Designing a nanobody against the DUF2188 domain-containing protein of Baekduia soli

Target sequence: MAGAPGRRYRRTMTGHPSVLHVSPGHDGAWVVADDEDRDTQLSRHADASEALRVATERLRRHGGGEVLVHDRYHHVHPHRCAGRV

Starting nanobody, numbered sequentially along the chain: QVQLVESGGGVVQTGDSLMLSCTVSGHISSDYALGWFRQTPRKQREFVAAILWEVGIKIYGNSVKGRFTVSRDNAKNMVYLRMNSLKPEDTAVYFCAVQLKWNGGSDDPSSYDYWGQGTQVTVSS

A model of the two together, with the target as the first chain:
């Protein structure tokens, strides 16, 4: 664990998040956000599929992690992404 | 314009495993979500499992979590449902279905655009 006392999810030492949220926004867009800073949108997308693609690829490039997918019925579906070599 | 064909149904015993297949024909987009539903005569269609085509995210209904596994073969345009530890309560017609563009919800039958004809699974005591 690097840094402050906490739970399961932290930034890596390089600052890359290891847990991302993909959720529907109020305006019909889909938002990718860092678990540790839910108020800051990392990216916005018109399509759920594109948001998922961006989130999973970001995690794969930076050592892996988890995408928490919020569906429009408020269910959360965790998806673990293995890092690339 | 999408055709879905299920196969692999049959009669099995309690505790057995069975694998269903769904062949997806026609033009396939990376935005597809493929779902499995099941239905008995006395109940509405129940969500079983779904897989998001491009990214491979898998979603399961509560009654099958831990027992069933959904997967896909992109090269063959196929989706599979492996059913382990089958119980009489799993007896149903199983349907493959597709959302042409996943809308953020997987368990609502009305959000699916095309459906297969169904395949019967019967689990004996």
């Amino acid at each position: 664990m690097a840094g402050a006392p906490g739970r399961r999810y932290r930034r890596t030492m390089t600052g890359h998040p290891s847990v991302l949220h993909v959720s529907p926004g109020h305006d019909g867009a889909w938002v990718v956000a860092d678990d540790e800073d839910r108020d800051t949108q990392l990216s916005r997308h018109a399509d759920a599929s594109e948001a998922l693609r961006v989130a999973t690829e970001r995690l794969r490039r930076h050592g892996g992690g988890e995408v928490l997918v919020h569906d429009r019925y408020h269910h959360v579906h965790p998806h673990r992404c293995a890092g690339r070599v | 314009q999408v055709q879905l064909v299920e196969s692999g149904g049959g009669v099995v015993q309690t505790g057995d495993s069975l694998m269903l297949s769904c062949t997806v024909s026609g033009h396939i987009s990376s935005d597809y979500a493929l779902g499995w539903f099941r239905q008995t005569p006395r109940k509405q269609r129940e969500f079983v499992a779904a897989i998001l085509w491009e990214v491979g995210i898998k979603i399961y209904g509560n009654s099958v979590k831990g027992r069933f596994t959904v997967s896909r073969d992109n090269a063959k345009n196929m989706v599979y449902l492996r059913m382990n530890s089958l119980k009489p309560e799993d007896t149903a017609v199983y349907f493959c279905a597709v959302q042409l563009k996943w809308n953020g919800g997987s368990d609502d039958p009305s959000s699916y655009d095309y459906w297969g004809q169904g395949t019967q699974v019967t689990v004996s005591s």

All structures and binding outcomes here were computed, and none was tested by experiment.

1. The first variant changed the binder from V to R at position 55 and D to G at position 107. V55 had rested on target L52 and R53, while D107 had grazed target Y73 and H75. Predicted affinity fell, and the starting design remained the parent sequence. No reliable pose emerged. Arginine may have been repelled by target R53, but the two changes could not be separated.

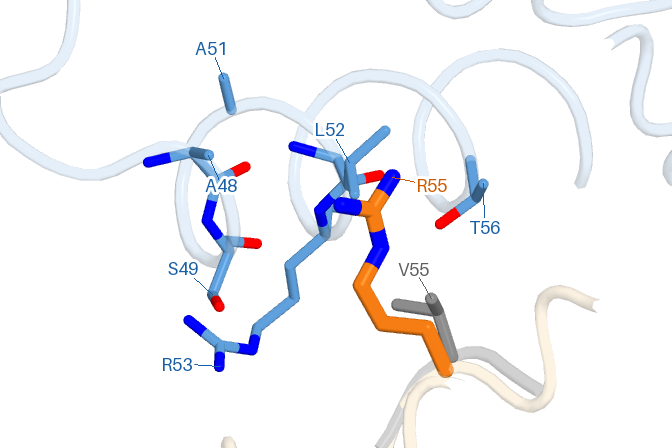
V (gray) to R (orange) at position 55 is overlaid on the parent's pose, with target residues including L52, R53 and T56 in blue. Throughout, dashed lines are the polar contacts of just the one model drawn; the text follows the consensus of the predictions, so the two can differ.

2. In CDR3, G to D at position 105 replaced a glycine that only brushed target R72 and Y73. Predicted affinity rose, and the change was kept. D105 lay against Y73 and hydrogen-bonded to it, while binder D31 gained a hydrogen bond to target S49. The carboxylate probably offered a polar partner that glycine could not.

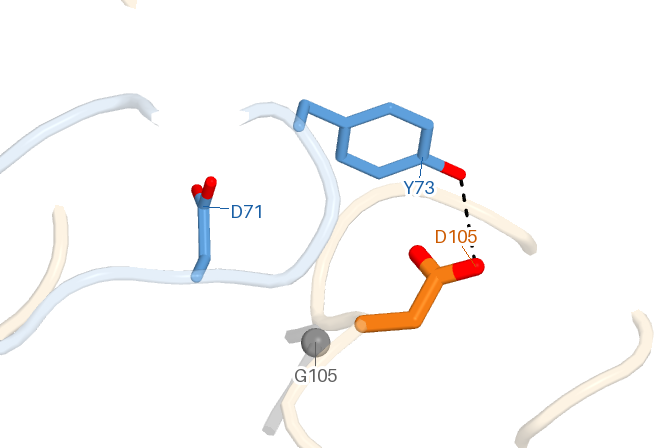
G to D at position 105 is shown beside target D71 and Y73.

3. W to Y at position 102 altered a residue lying against target W30, A48, L52 and V69. Predicted affinity decreased sharply. The binder could not be placed with confidence, suggesting that the smaller, more polar ring covered this hydrophobic patch poorly.

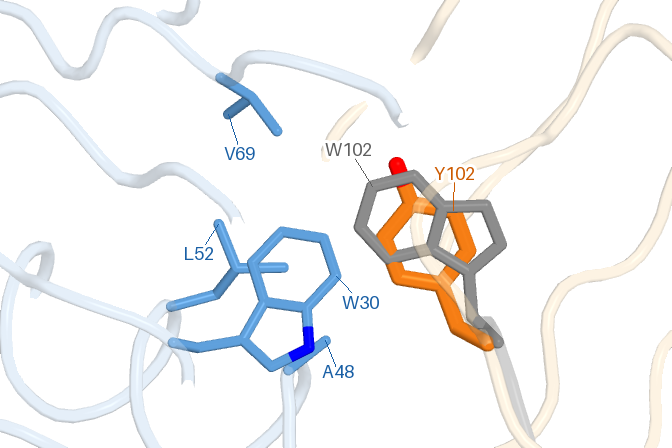
W to Y at position 102 appears with target W30, A48, L52 and V69.

4. G to K at position 104 replaced a glycine whose backbone hydrogen-bonded to that of target R72. A large fall in predicted affinity followed, with no dependable pose. The loop may have needed glycine's flexibility, or lysine's charge may have been unwelcome near R72.

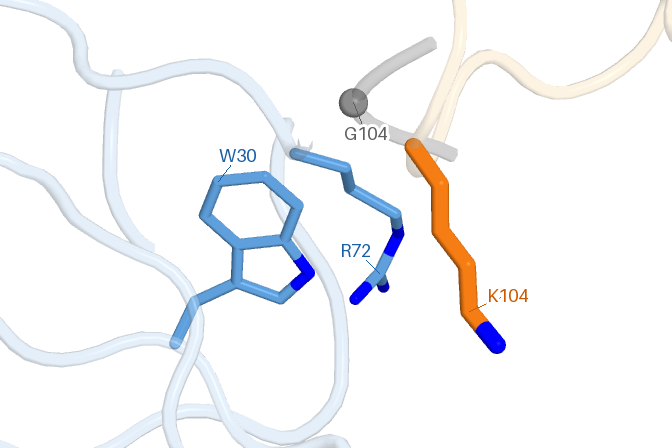
G to K at position 104 is overlaid on the parent's pose near target W30 and R72.

5. In CDR2, I to F at position 57 changed a side chain touching target L52, V69 and H79. Predicted affinity increased greatly, and this became the parent sequence. F57 kept those partners and added target H77. Binder V55 gained contacts with target R53 and H79, and binder W102 with target S49, although binder G104 and D105 lost their hydrogen bonds. The broad ring probably fitted the surface beside the histidines better.

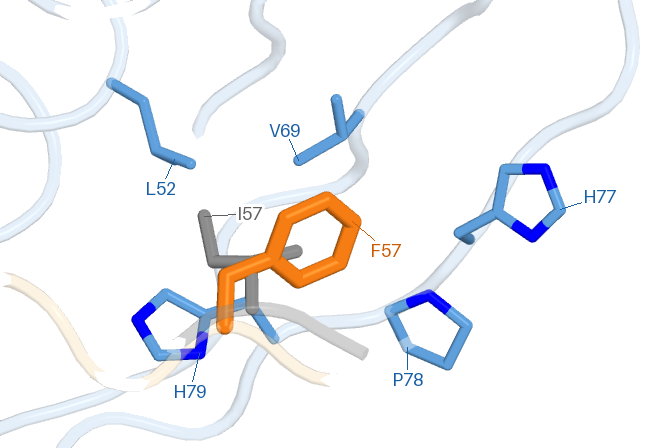
I to F at position 57 is shown among target L52, V69, H77, P78 and H79.

6. S to D at position 111 involved a residue with no lasting target contact. Predicted affinity decreased. D111 also stayed clear of the target, but binder D105 now met target R72 and approached target D71. Repulsion between D105 and D71 may have contributed.

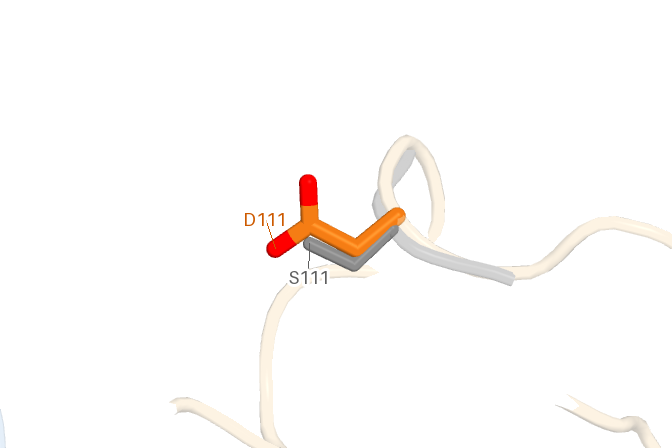
S to D at position 111 is shown with no target residue nearby.

7. This variant combined E to D at position 54 with W to F at position 102. E54 had grazed target R53, and W102 had covered target A48, S49 and L52. Predicted affinity fell steeply, and no convincing complex was modelled. As in variant 3, a smaller ring at 102 was a plausible cause, though the shorter acid could also have mattered.

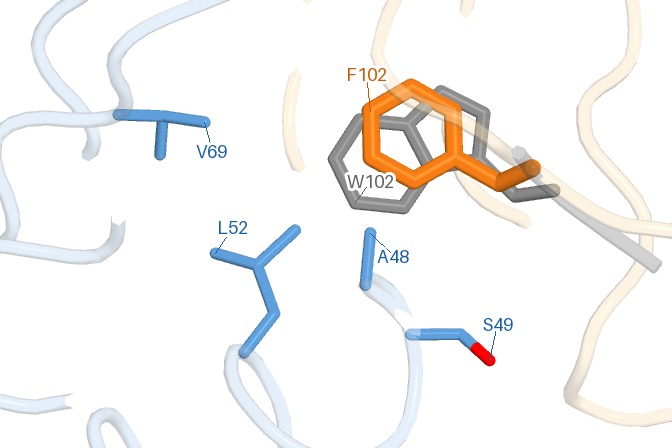
W to F at position 102 appears with target A48, S49, L52 and V69.

8. K to E at position 58 reversed the charge of a residue lacking any stable target partner. Predicted affinity decreased greatly. E58 found no partner either, but binder F57 lost target L52, binder V55 lost target R53 and H79, and binder D31 neared the like-charged target D47. The harm seemed indirect, and new contacts by binder E54 and W102 did not offset it.

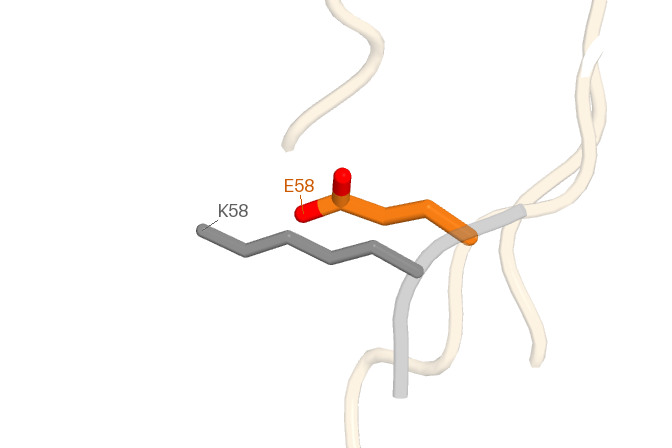
K to E at position 58 is shown without any neighbouring target residue.

9. F to I at position 57 came with K to S at position 101. F57 had contacted target L52, V69, H77 and H79, and K101 had formed a salt bridge with target D47. Predicted affinity fell heavily, leaving no trustworthy pose. Undoing variant 5 could have explained this alone, so the value of the salt bridge remained uncertain.

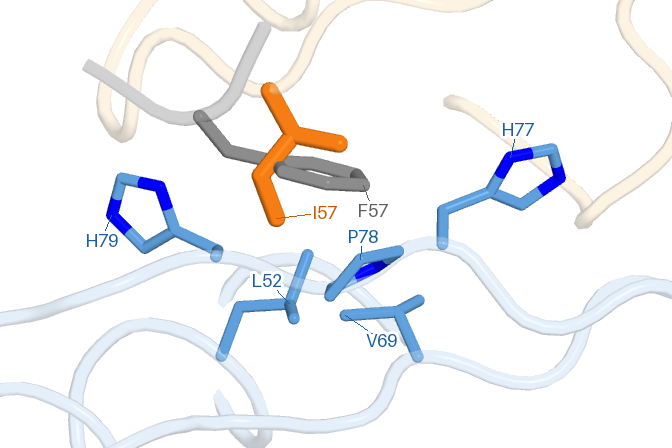
F to I at position 57 appears among target L52, V69, H77 and H79.

10. F to L at position 57 exchanged the ring lying on target L52, V69, H77 and H79 for a branched chain. Predicted affinity fell. Like isoleucine, leucine missed H77 while keeping the other partners, and the hydrogen bonds of binder G104 and D105 returned. The ring's reach was apparently worth more than those bonds.

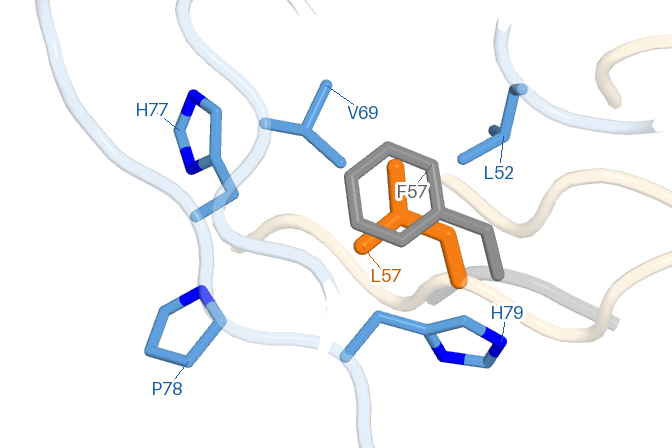
F to L at position 57 is drawn with target L52, V69, H77 and H79.

11. E to R at position 54 replaced an acid at the edge of target R53. The decrease in predicted affinity was large. The new arginine pressed against R53, so repulsion between positive charges was the likely reason.

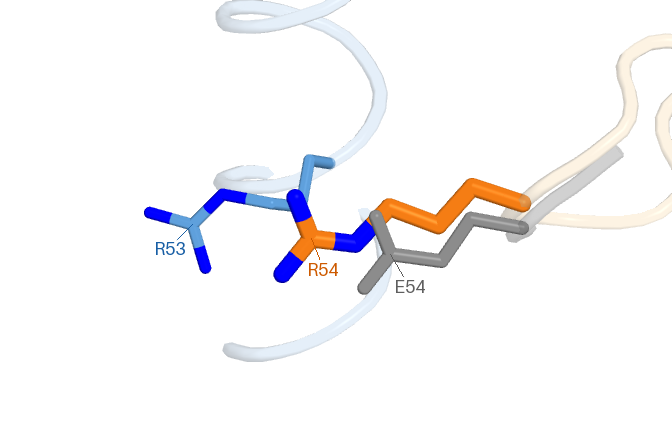
E to R at position 54 is shown beside target R53.

12. F to S at position 57 put a small polar group where the ring had met target L52, V69, H77 and H79. Predicted affinity fell sharply, and the binder's placement became uncertain. Serine presumably left this largely nonpolar surface uncovered.

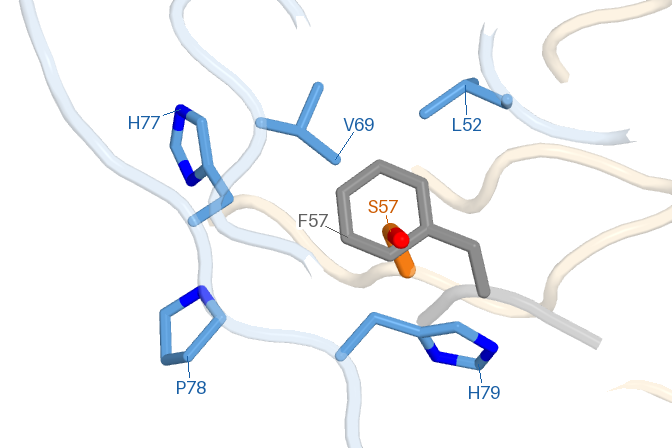
F to S at position 57 appears with target L52, V69, H77 and H79.

13. K to E at position 58 was paired with D to S at position 107. Neither old residue had touched the target consistently in the parent sequence. Predicted affinity decreased steeply. S107 skimmed target Y73 and the hydrogen bonds of binder G104 and D105 returned, but binder V55 and F57 lost target R53 and L52, respectively. The resemblance to variant 8 pointed to E58.

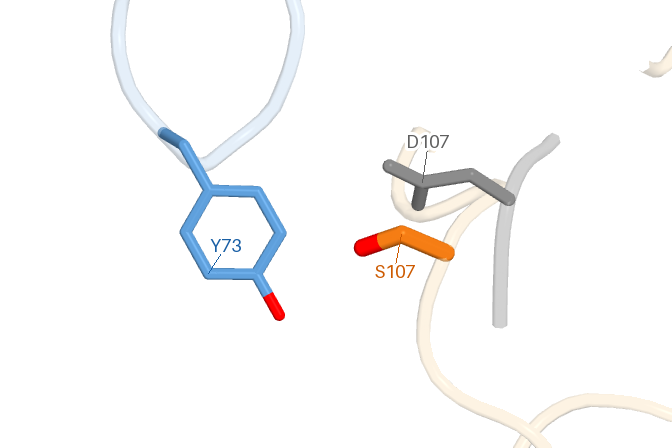
D to S at position 107 is shown near target Y73.

14. G to R at position 56 accompanied N to L at position 103. G56 had lightly touched target H79, as N103 had target W30, A48 and R72. Predicted affinity fell. R56 still only grazed H79, the backbones of binder L103 and G104 hydrogen-bonded to R72, and binder D105 met target Y73. These gains did not explain the result.

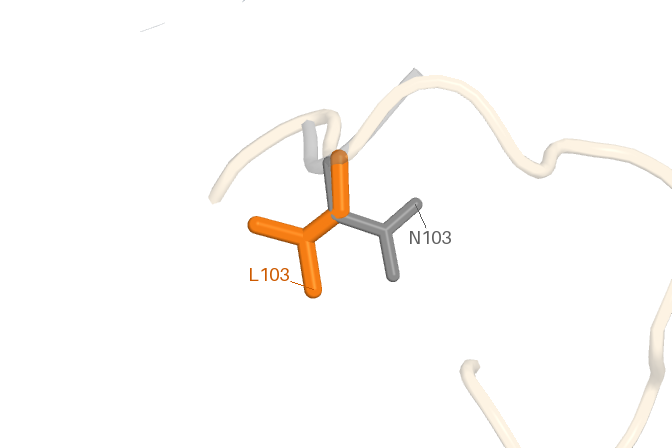
N to L at position 103 is shown with no target residue close enough to draw.

15. L to V at position 52 was combined with K to E at position 58. Binder L52 had scarcely reached target L52, and K58 had no regular partner. Predicted affinity rose, and both changes entered the parent sequence. V52 settled against target L52, E58 brushed target P78, and binder D105 formed a salt bridge with target R72 and a hydrogen bond to its backbone. Binder D31 lost its hydrogen bond to target S49. Since E58 alone had been harmful, valine evidently made the difference, perhaps by seating CDR2 more snugly.

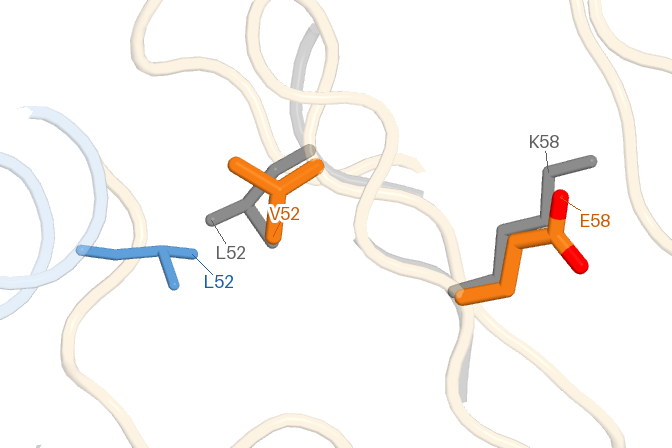
L to V at position 52 and K to E at position 58 appear with target L52.

16. This variant carried F to W at position 57 and D to L at position 108. F57 had rested on target L52, V69, H77 and H79, whereas D108 had no persistent contact. Predicted affinity decreased greatly. Yet W57 kept those partners and added target P78, hydrogen-bonding to its backbone, and L108 met target Y73. The contacts offered no explanation, and neither change could be blamed alone.

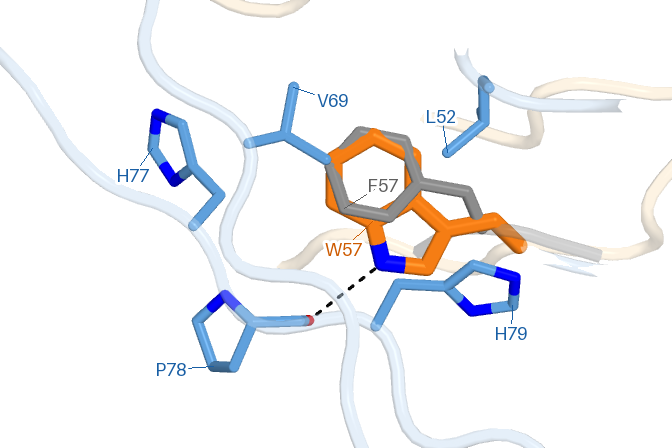
F to W at position 57 is shown among target L52, V69, H77, P78 and H79.

17. N to D at position 103 added charge to a residue skimming target W30 and A48. Predicted affinity decreased. Those faint contacts persisted, and binder D108 gained a hydrogen bond to target Y73. The cause was unclear, although together with variant 14 the result hinted that the neutral amide suited this loop.

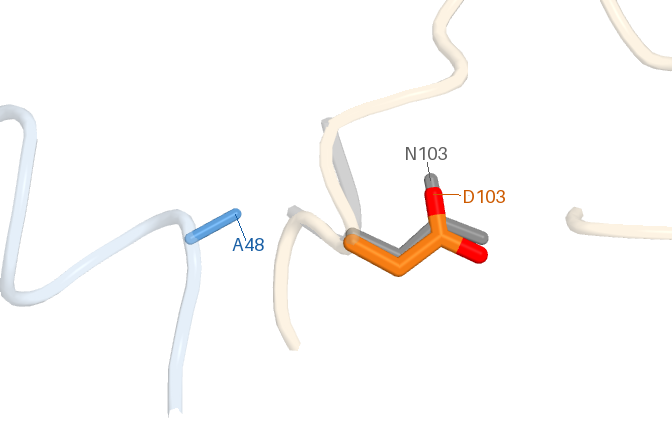
N to D at position 103 is drawn near target A48.

18. D to Y at position 31 was made with D to E at position 105. D31 had touched target S49, and D105 had held the salt bridge to target R72. There was a steep fall in predicted affinity, and no credible pose. Tyrosine's bulk or glutamate's extra length may have spoiled the fit.

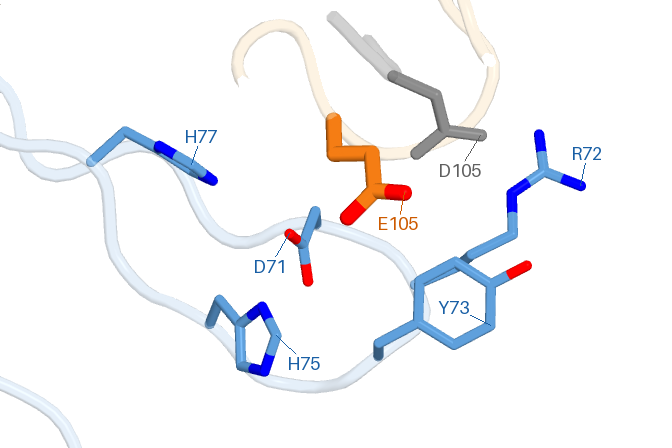
D to E at position 105 appears with target residues including D71, R72 and Y73.

19. F to R at position 57 replaced the ring contacting target L52, V69, H77 and H79. Predicted affinity fell greatly, and the complex could not be modelled reliably. A flexible, charged side chain was probably costly to bury against leucine and valine.

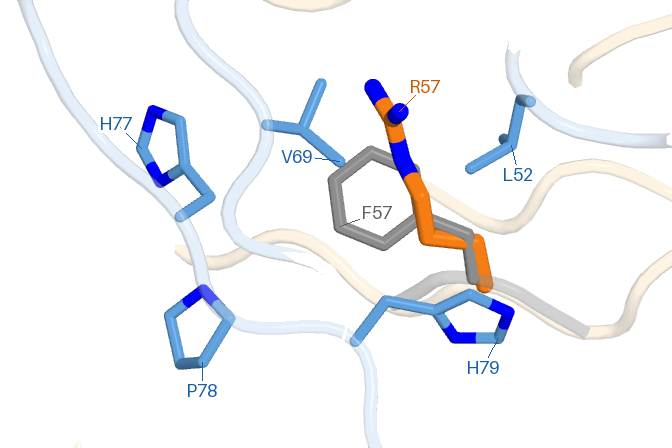
F to R at position 57 is overlaid on the parent's pose beside target L52, V69, H77 and H79.

The best design was variant 15, with predicted affinity far above the start and a confidently modelled interface. It carried L to V at position 52, I to F at position 57, K to E at position 58 and G to D at position 105.

Final sequence: QVQLVESGGGVVQTGDSLMLSCTVSGHISSDYALGWFRQTPRKQREFVAAIVWEVGFEIYGNSVKGRFTVSRDNAKNMVYLRMNSLKPEDTAVYFCAVQLKWNGDSDDPSSYDYWGQGTQVTVSS

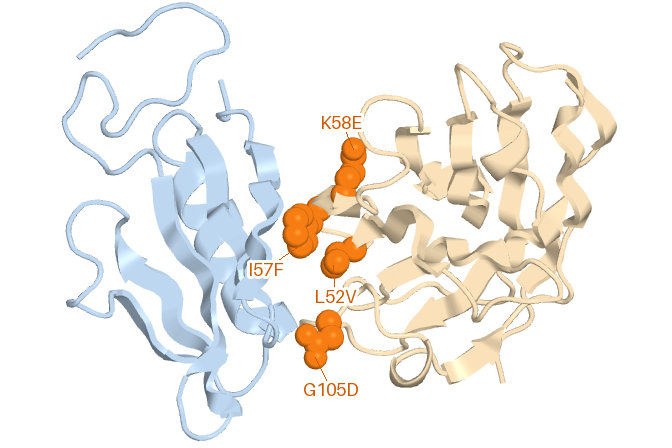
The whole final complex shows the target in pale blue, the binder in pale orange and the side chains that differ from the start as orange spheres.

Overall, the predictions favored aromatic anchors on the surface around target L52 and V69: phenylalanine at binder position 57, reaching target H77 and H79, and tryptophan at 102, reaching target A48 and S49. Aliphatic binder residues V52, V55 and I59 extended the packing. Around this core, opposite charges paired binder K101 with target D47 and binder D105 with target R72, while binder D31 rested on target S49.

The predictions also favored keeping binder E54, N103, G104 and S111. They disfavored smaller rings at 102, nonaromatic residues at 57, positive charge facing target R53, and glutamate at 58 without valine at 52. Extra contacts alone did not ensure a rise in predicted affinity.